# Mutating an antibody Fv against a DUF3303 protein

The target is a DUF3303 domain-containing protein from Alphaproteobacteria.

Target sequence: MRMMMRFSIPVERGNEAFEDGTLGQVIQTVITETKAEAAYFMLEGGERTGYIFFDLEDVALLPKWNEIMFAALDAAIDVVPALTFDDLKRGLSS

The binding site is mostly helical, with a few strand and loop residues, and mixes charged and polar side chains with hydrophobic patches.

Starting antibody Fv: VH: QVQLVQSGAEVKKPGASVKVSCKASGYTSDDYYLHWVRQAPGQGLEWMGETLFKYGFTTYNEKFKGKATMTRDTSTSTAYMELSSLRSEDTAVYYCTIKPLRGGFRVYWGQGTLVTVSS VL: DIVMTQTPLSLSVTPGQPASISCRSSQSLTDFFFGAFLEWYLQKPGQSPKLLIYKGSNRASGVPDRFSGSGSGTDFTLKISRVEAEDVGVYYCFQTAQIPYTFGQGTKLEIK

All structures and binding outcomes here are computed predictions, not measurements. Residues are numbered sequentially along each chain. Each round mutates the parent sequence, the best design so far, and only predicted improvements carry forward.

## Round 1: light-chain F37Y

Which binds more strongly, light-chain F37Y or the parent sequence?

Result: The parent sequence, by a large predicted margin. Light-chain Phe37 rests against target Gly24 and Gln25, whereas the tyrosine variant has no reliable binding pose. The added hydroxyl may not fit so close to the helix.

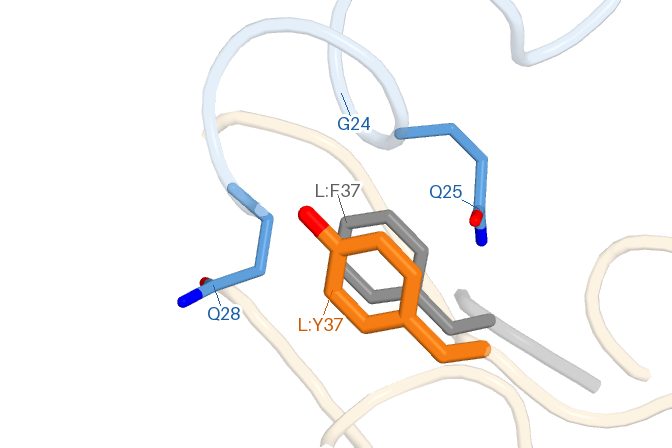
Light-chain F37Y near target Gly24, Gln25 and Gln28, with the old side chain gray, the new one orange and target residues blue. These views use one predicted model apiece and draw its polar contacts as dashes; only those that persist from model to model count as bonds in the text.

## Round 2: heavy-chain R102G + light-chain F37Y

Would heavy-chain R102G + light-chain F37Y be a gain or a loss for binding?

Result: A large predicted loss, with no dependable pose. Heavy-chain Arg102 forms a salt bridge with target Asp74 and a hydrogen bond to the Ala71 backbone, and glycine has no side chain to offer. F37Y is already harmful alone, so this pair cannot reveal the arginine's worth.

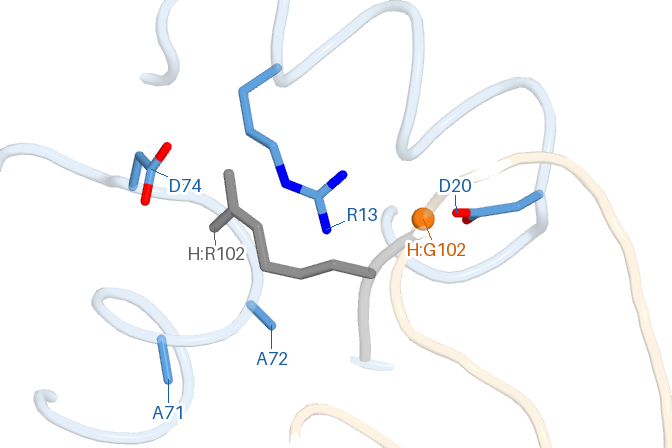
Heavy-chain R102G near target Arg13, Ala71 and Asp74.

## Round 3: heavy-chain R102G

Suppose only heavy-chain R102G is present. Does the Fv become a poorer binder?

Result: Yes, a far poorer one in the prediction, again without a credible pose. The bonds from heavy-chain Arg102 to target Asp74 and Ala71 apparently outweigh any repulsion from lying against the positively charged target Arg13.

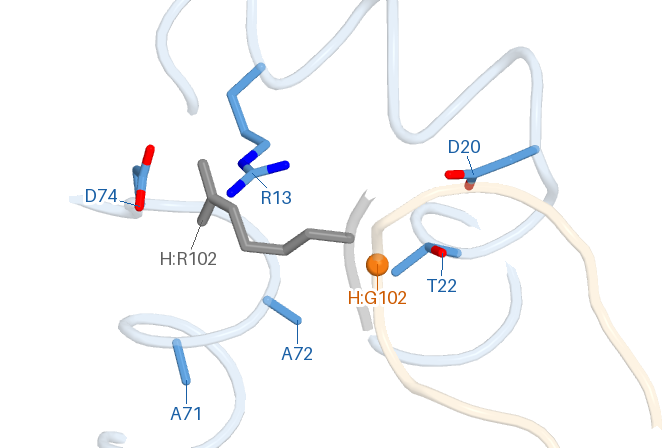
Heavy-chain R102G with target Arg13, Thr22, Ala71 and Asp74.

## Round 4: heavy-chain R106K

Should we worry that heavy-chain R106K might wreck binding?

Result: No, predicted binding is about the same. Neither side chain keeps a lasting contact with the target, and the positive charge is conserved. The parent sequence stays.

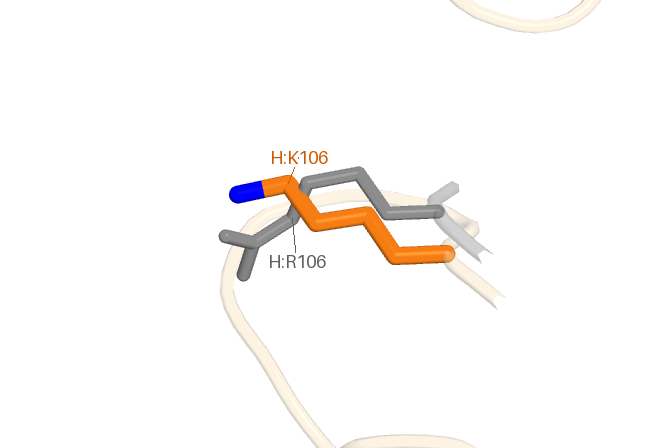
Heavy-chain R106K, with no target residue close enough to draw.

## Round 5: heavy-chain L52I + L101E

Would heavy-chain L52I + L101E bind more weakly than the parent sequence, or more strongly?

Result: Far more weakly, the prediction says, and the pose becomes uncertain. In the parent sequence, heavy-chain Leu52 touches target Ile68, while heavy-chain Leu101 meets target Ala72 and hydrogen-bonds through its backbone to Arg13. A charge beside alanine may be costly, as may isoleucine's different branching, but the two effects cannot be separated.

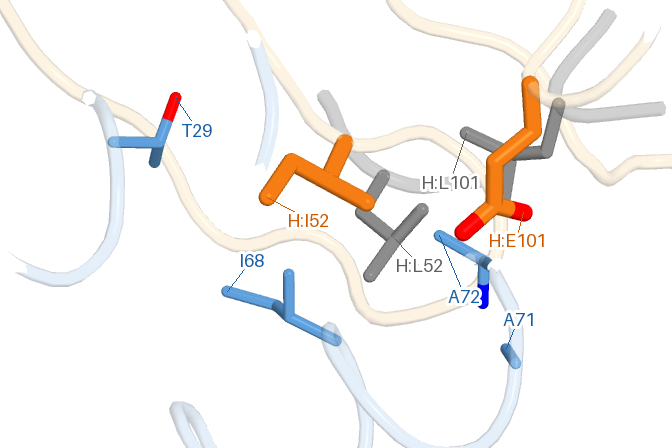
Heavy-chain L52I + L101E near target Thr29, Ile68, Ala71 and Ala72.

## Round 6: light-chain Y101R

Up, down or flat: how does light-chain Y101R affect binding?

Result: Flat, as computed, so it is not kept. Tyrosine and arginine both merely graze target Gln25 and Thr29, which may be why such different chemistry matters so little.

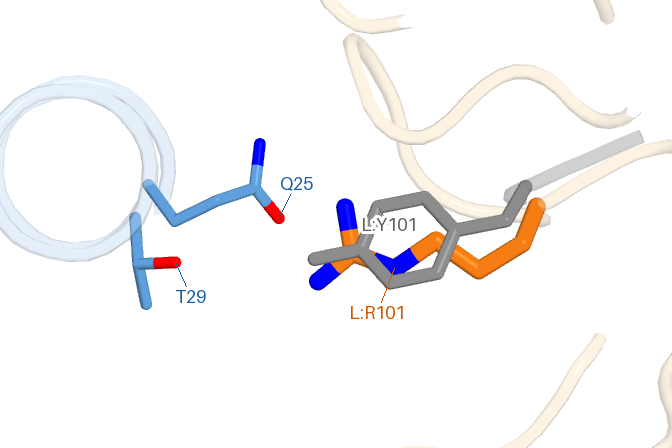
Light-chain Y101R beside target Gln25 and Thr29.

## Round 7: heavy-chain K99N

Rank heavy-chain K99N against the parent sequence: which binds more strongly?

Result: The variant is predicted to be stronger, and it carries forward. Lysine has no stable target contact, whereas asparagine hydrogen-bonds to target Gln25. A short, neutral amide plausibly suits that glutamine better than a long, charged side chain.

The pose also shifts. Heavy-chain Tyr33 now meets target Gln25 and bonds to Thr29, and heavy-chain Tyr55 trades its bond to target Glu67 for packing on Ile68. Heavy-chain Phe57 leaves target Pro63, and heavy-chain Thr59 loses its bond to target Lys64.

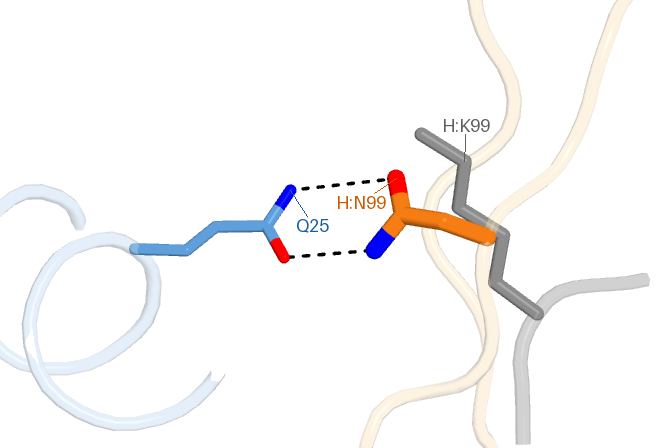
Heavy-chain K99N beside target Gln25.

## Round 8: heavy-chain F57V + light-chain I99Y

Is heavy-chain F57V + light-chain I99Y a gain or a loss?

Result: A predicted gain, and both mutations are kept. Heavy-chain Val57 retains contact with target Glu33 and Lys64 but gives up Trp65 and Ile68. Light-chain Ile99 only brushes target Gln28, while the larger tyrosine lies against Gln28 and Thr32. Light-chain Ala97 loses its backbone bond to target Gln28. The new packing may outweigh these losses, though neither mutation can be credited alone.

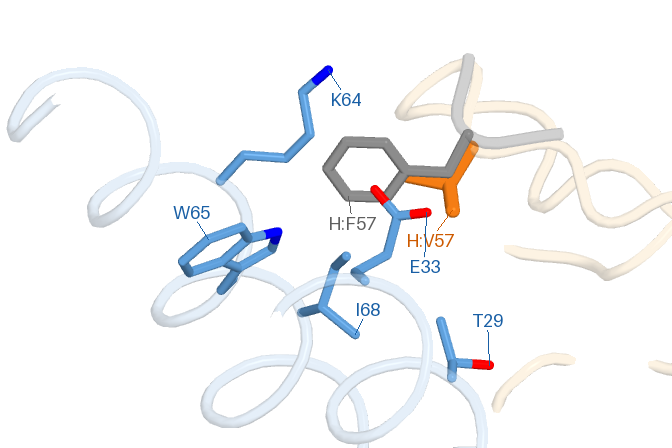
Heavy-chain F57V near target Glu33, Lys64, Trp65 and Ile68.

## Round 9: heavy-chain L52N

With heavy-chain L52N, would the Fv be a poorer binder?

Result: Yes, it is predicted to be much poorer, with no trustworthy pose. Heavy-chain Leu52 makes a hydrophobic contact with target Ile68, and a polar amide is probably a bad substitute despite its similar size.

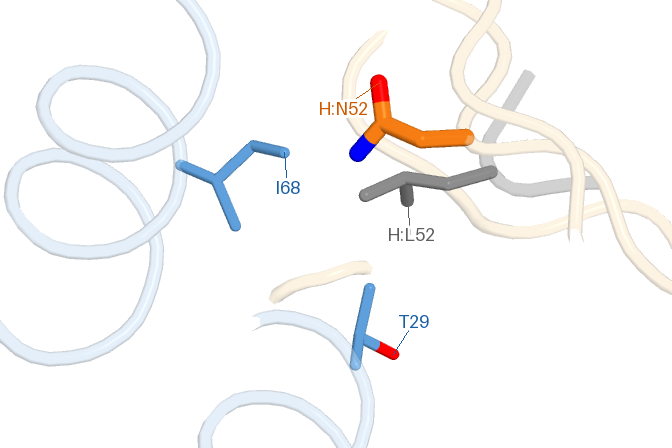
Heavy-chain L52N near target Thr29 and Ile68.

## Round 10: light-chain F34V + Y99H

Is there reason to fear for binding with light-chain F34V + Y99H?

Result: Yes, binding is predicted to worsen. Light-chain Phe34 covers target Leu23, Gly24, Ile27 and Phe41, while valine only skims Phe18. Light-chain Phe33 also loses target Phe41. Light-chain His99 keeps target Gln28 and adds a backbone bond to it, but loses Thr32. Reduced hydrophobic packing is a likely cause, although either mutation could contribute.

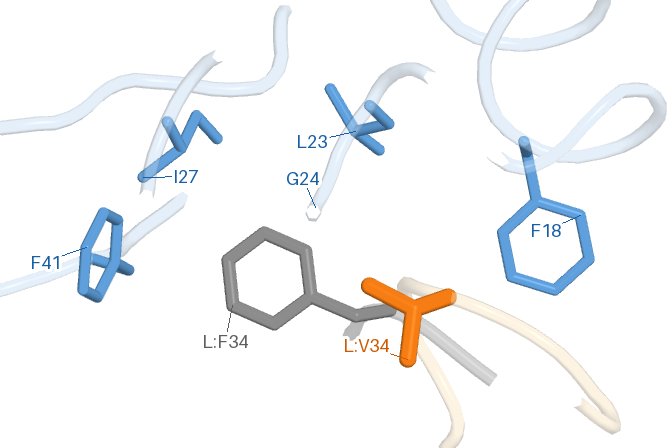
Light-chain F34V with target Phe18, Leu23, Gly24, Ile27 and Phe41.

## Round 11: heavy-chain Y55F + light-chain Y101R

Does heavy-chain Y55F + light-chain Y101R make binding weaker or stronger?

Result: Stronger, as modelled, and both join the parent sequence. Heavy-chain Phe55 keeps tyrosine's contacts with target Lys64, Glu67 and Ile68 and adds Ala71. Light-chain Arg101 hydrogen-bonds to target Gln28, as the tyrosine it replaces does by now. Among other changes, light-chain Ala97 regains its bond to target Gln28, and light-chain Tyr99 loses target Thr32.

The earlier neutrality of Y101R hints that the more hydrophobic ring is responsible, but that comparison predates the pose shift.

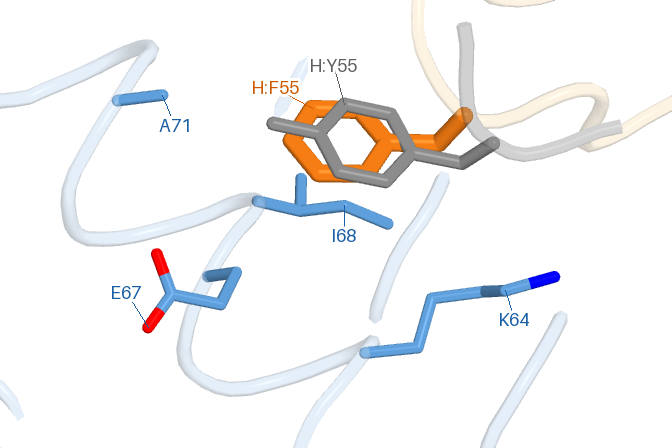
Heavy-chain Y55F near target Lys64, Glu67, Ile68 and Ala71.

## Round 12: heavy-chain F55E

Does binding go up, go down or stay flat with heavy-chain F55E?

Result: Predicted binding stays flat, and phenylalanine remains. Glutamate keeps only the contact with target Ile68, losing Lys64, Glu67 and Ala71. The contacts do not explain this tolerance.

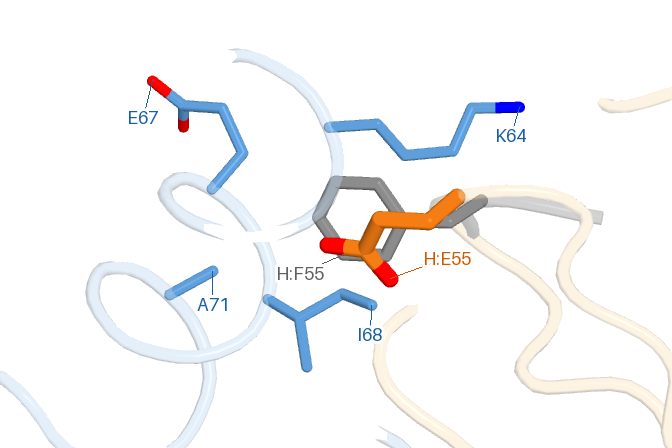
Heavy-chain F55E near target Lys64, Glu67, Ile68 and Ala71.

## Round 13: light-chain R101K

Which is the stronger binder, light-chain R101K or the parent sequence?

Result: Neither; they look equivalent in the prediction, so arginine stays. Lysine loses the hydrogen bond to target Gln28 and hardly reaches Gln25 or Gln28, suggesting that this bond contributes little.

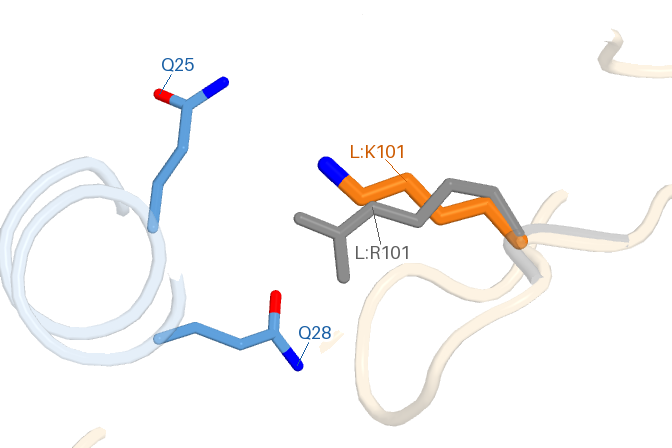
Light-chain R101K beside target Gln25 and Gln28.

## Round 14: light-chain F34Y

Would light-chain F34Y bring a gain or a loss?

Result: A predicted loss. The ring leaves target Leu23, Gly24, Ile27 and Phe41 for Phe18, Glu19 and Gly21. Neighbouring light-chain Phe33 also moves to target Phe18, giving up Phe41, Met42 and Arg48. The hydrophobic patch probably accommodates a hydroxyl poorly, displacing both rings.

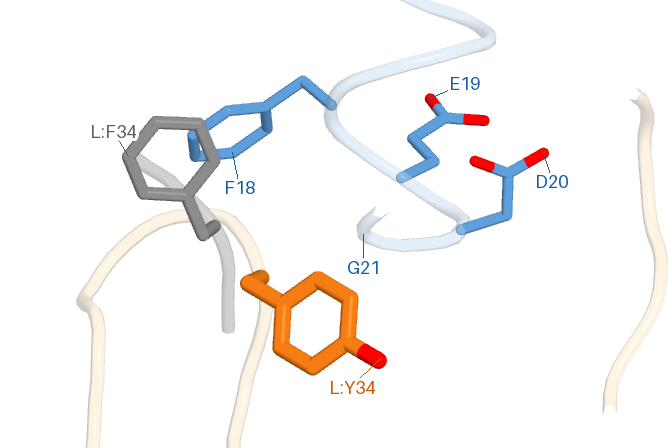
Light-chain F34Y near target Phe18, Glu19, Asp20 and Gly21, with the old binder laid onto the new pose.

## Round 15: heavy-chain V57N

Suppose the Fv carries heavy-chain V57N. Is it a poorer binder?

Result: Yes, it is expected to be poorer. Both side chains touch target Glu33, but nearby heavy-chain Phe55 loses target Ala71. F55E loses that contact harmlessly, so the contacts explain little. Valine's compact, nonpolar shape may support the loop better.

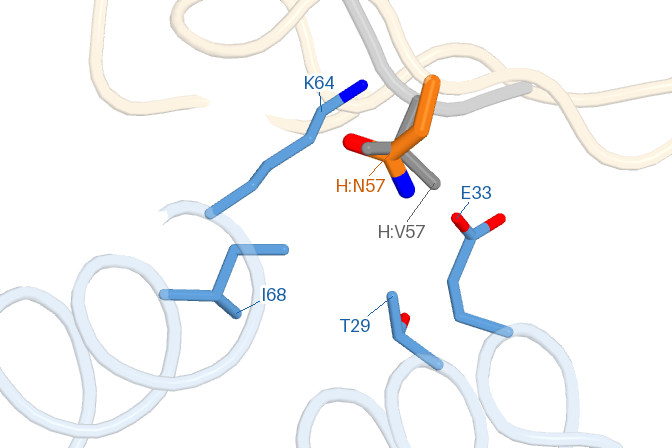
Heavy-chain V57N near target Thr29, Glu33, Lys64 and Ile68.

## Round 16: heavy-chain F105K

Should we be concerned that heavy-chain F105K might spoil binding?

Result: No, it is predicted to enhance binding, and it is kept. Both side chains lie against target Asp20. Lysine plausibly complements this acidic stretch better than a nonpolar ring does, although no salt bridge appears.

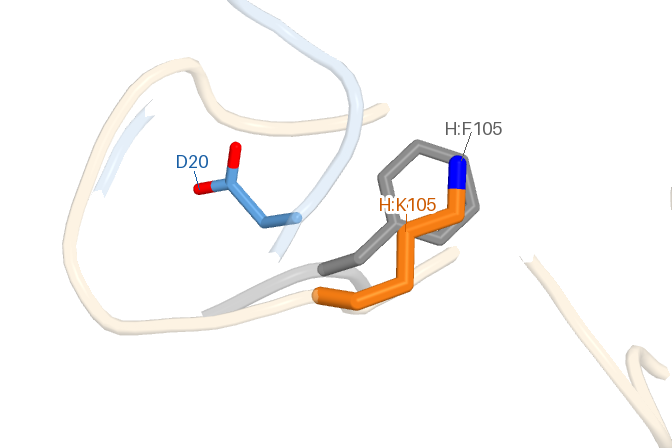
Heavy-chain F105K beside target Asp20.

## Round 17: heavy-chain V57W + R102Y

Would heavy-chain V57W + R102Y be a weaker or stronger binder than the parent sequence?

Result: Far weaker, as computed. Tryptophan extends valine's contact with target Glu33 to Thr29, Lys64, Trp65 and Ile68. Tyrosine, however, loses arginine's bonds to target Asp74 and Ala71 and only grazes Arg13 and Thr22. Heavy-chain Tyr33 and Phe55 also lose hydrogen bonds. Given R102G, the missing arginine is the likelier cause, though tryptophan's bulk may contribute.

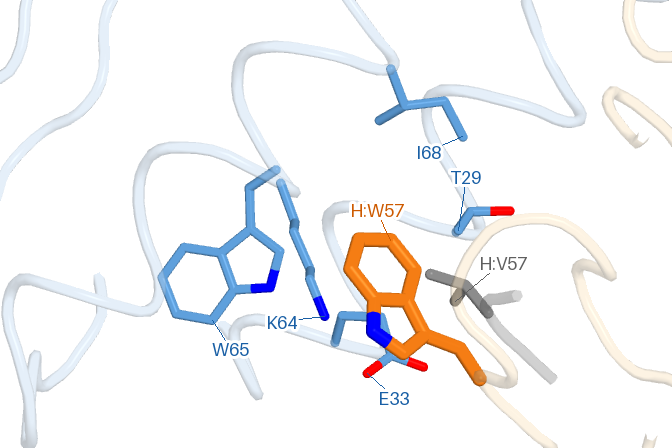
Heavy-chain V57W with target Thr29, Glu33, Lys64, Trp65 and Ile68.

## Round 18: heavy-chain V57L + T59R

Up, down or flat: where does heavy-chain V57L + T59R take binding?

Result: Down, in the prediction. Leucine touches target Glu33 as valine does, and arginine forms a salt bridge to Glu33 where threonine scarcely reaches Thr32. Some light-chain packing is gained, but heavy-chain Tyr33, Phe55 and Leu101 lose target Val26, Ala71 and Ala72, respectively. The larger side chains may unseat the heavy chain enough to outweigh the salt bridge.

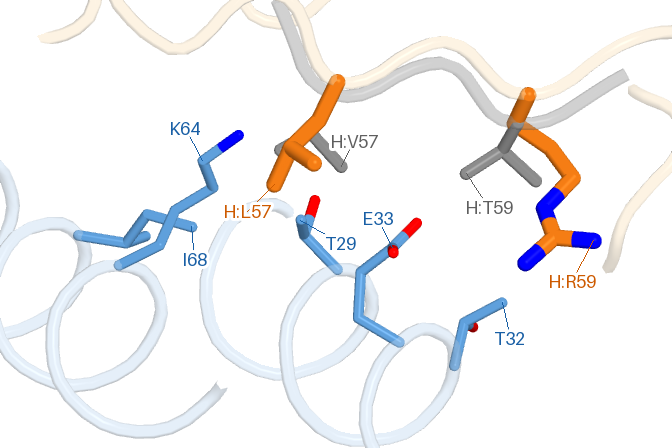
Heavy-chain V57L + T59R near target Thr32, Glu33 and Lys64.

## The best design

The best design comes from round 16 and combines heavy-chain Y55F + F57V + K99N + F105K with light-chain I99Y + Y101R. It is predicted to bind far better than the starting Fv, and its interface is modelled with confidence.

Final sequence: VH: QVQLVQSGAEVKKPGASVKVSCKASGYTSDDYYLHWVRQAPGQGLEWMGETLFKFGVTTYNEKFKGKATMTRDTSTSTAYMELSSLRSEDTAVYYCTINPLRGGKRVYWGQGTLVTVSS VL: DIVMTQTPLSLSVTPGQPASISCRSSQSLTDFFFGAFLEWYLQKPGQSPKLLIYKGSNRASGVPDRFSGSGSGTDFTLKISRVEAEDVGVYYCFQTAQYPRTFGQGTKLEIK

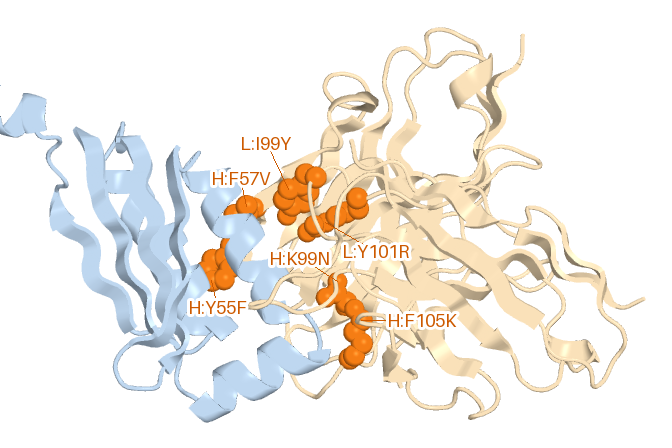
The final complex, with the target pale blue, the binder pale orange and side chains that differ from the start as orange spheres.

## What this target wants from a binder

The predictions favor nonpolar side chains on the hydrophobic patches: heavy-chain Leu52 on target Ile68, and light-chain Phe34 on target Leu23, Ile27 and Phe41, with light-chain Phe33 alongside. They also favor well-matched polar partners: heavy-chain Arg102 for target Asp74 and the Ala71 backbone, heavy-chain Asn99 for target Gln25, and heavy-chain Lys105 beside target Asp20.

Compact heavy-chain Val57 and aromatic light-chain Tyr99 are favored as a pair. Heavy-chain positions 55 and 106 and light-chain position 101 tolerate the substitutions tried.

The predictions argue against replacing heavy-chain Arg102, adding hydroxyls to light-chain Phe34 or Phe37, and putting asparagine at heavy-chain 52 or 57. Paired mutations also cast doubt on an acid at heavy-chain 101 and extra bulk at heavy-chain 57. A new contact, even a salt bridge, has to be weighed against what the rest of the interface gives up.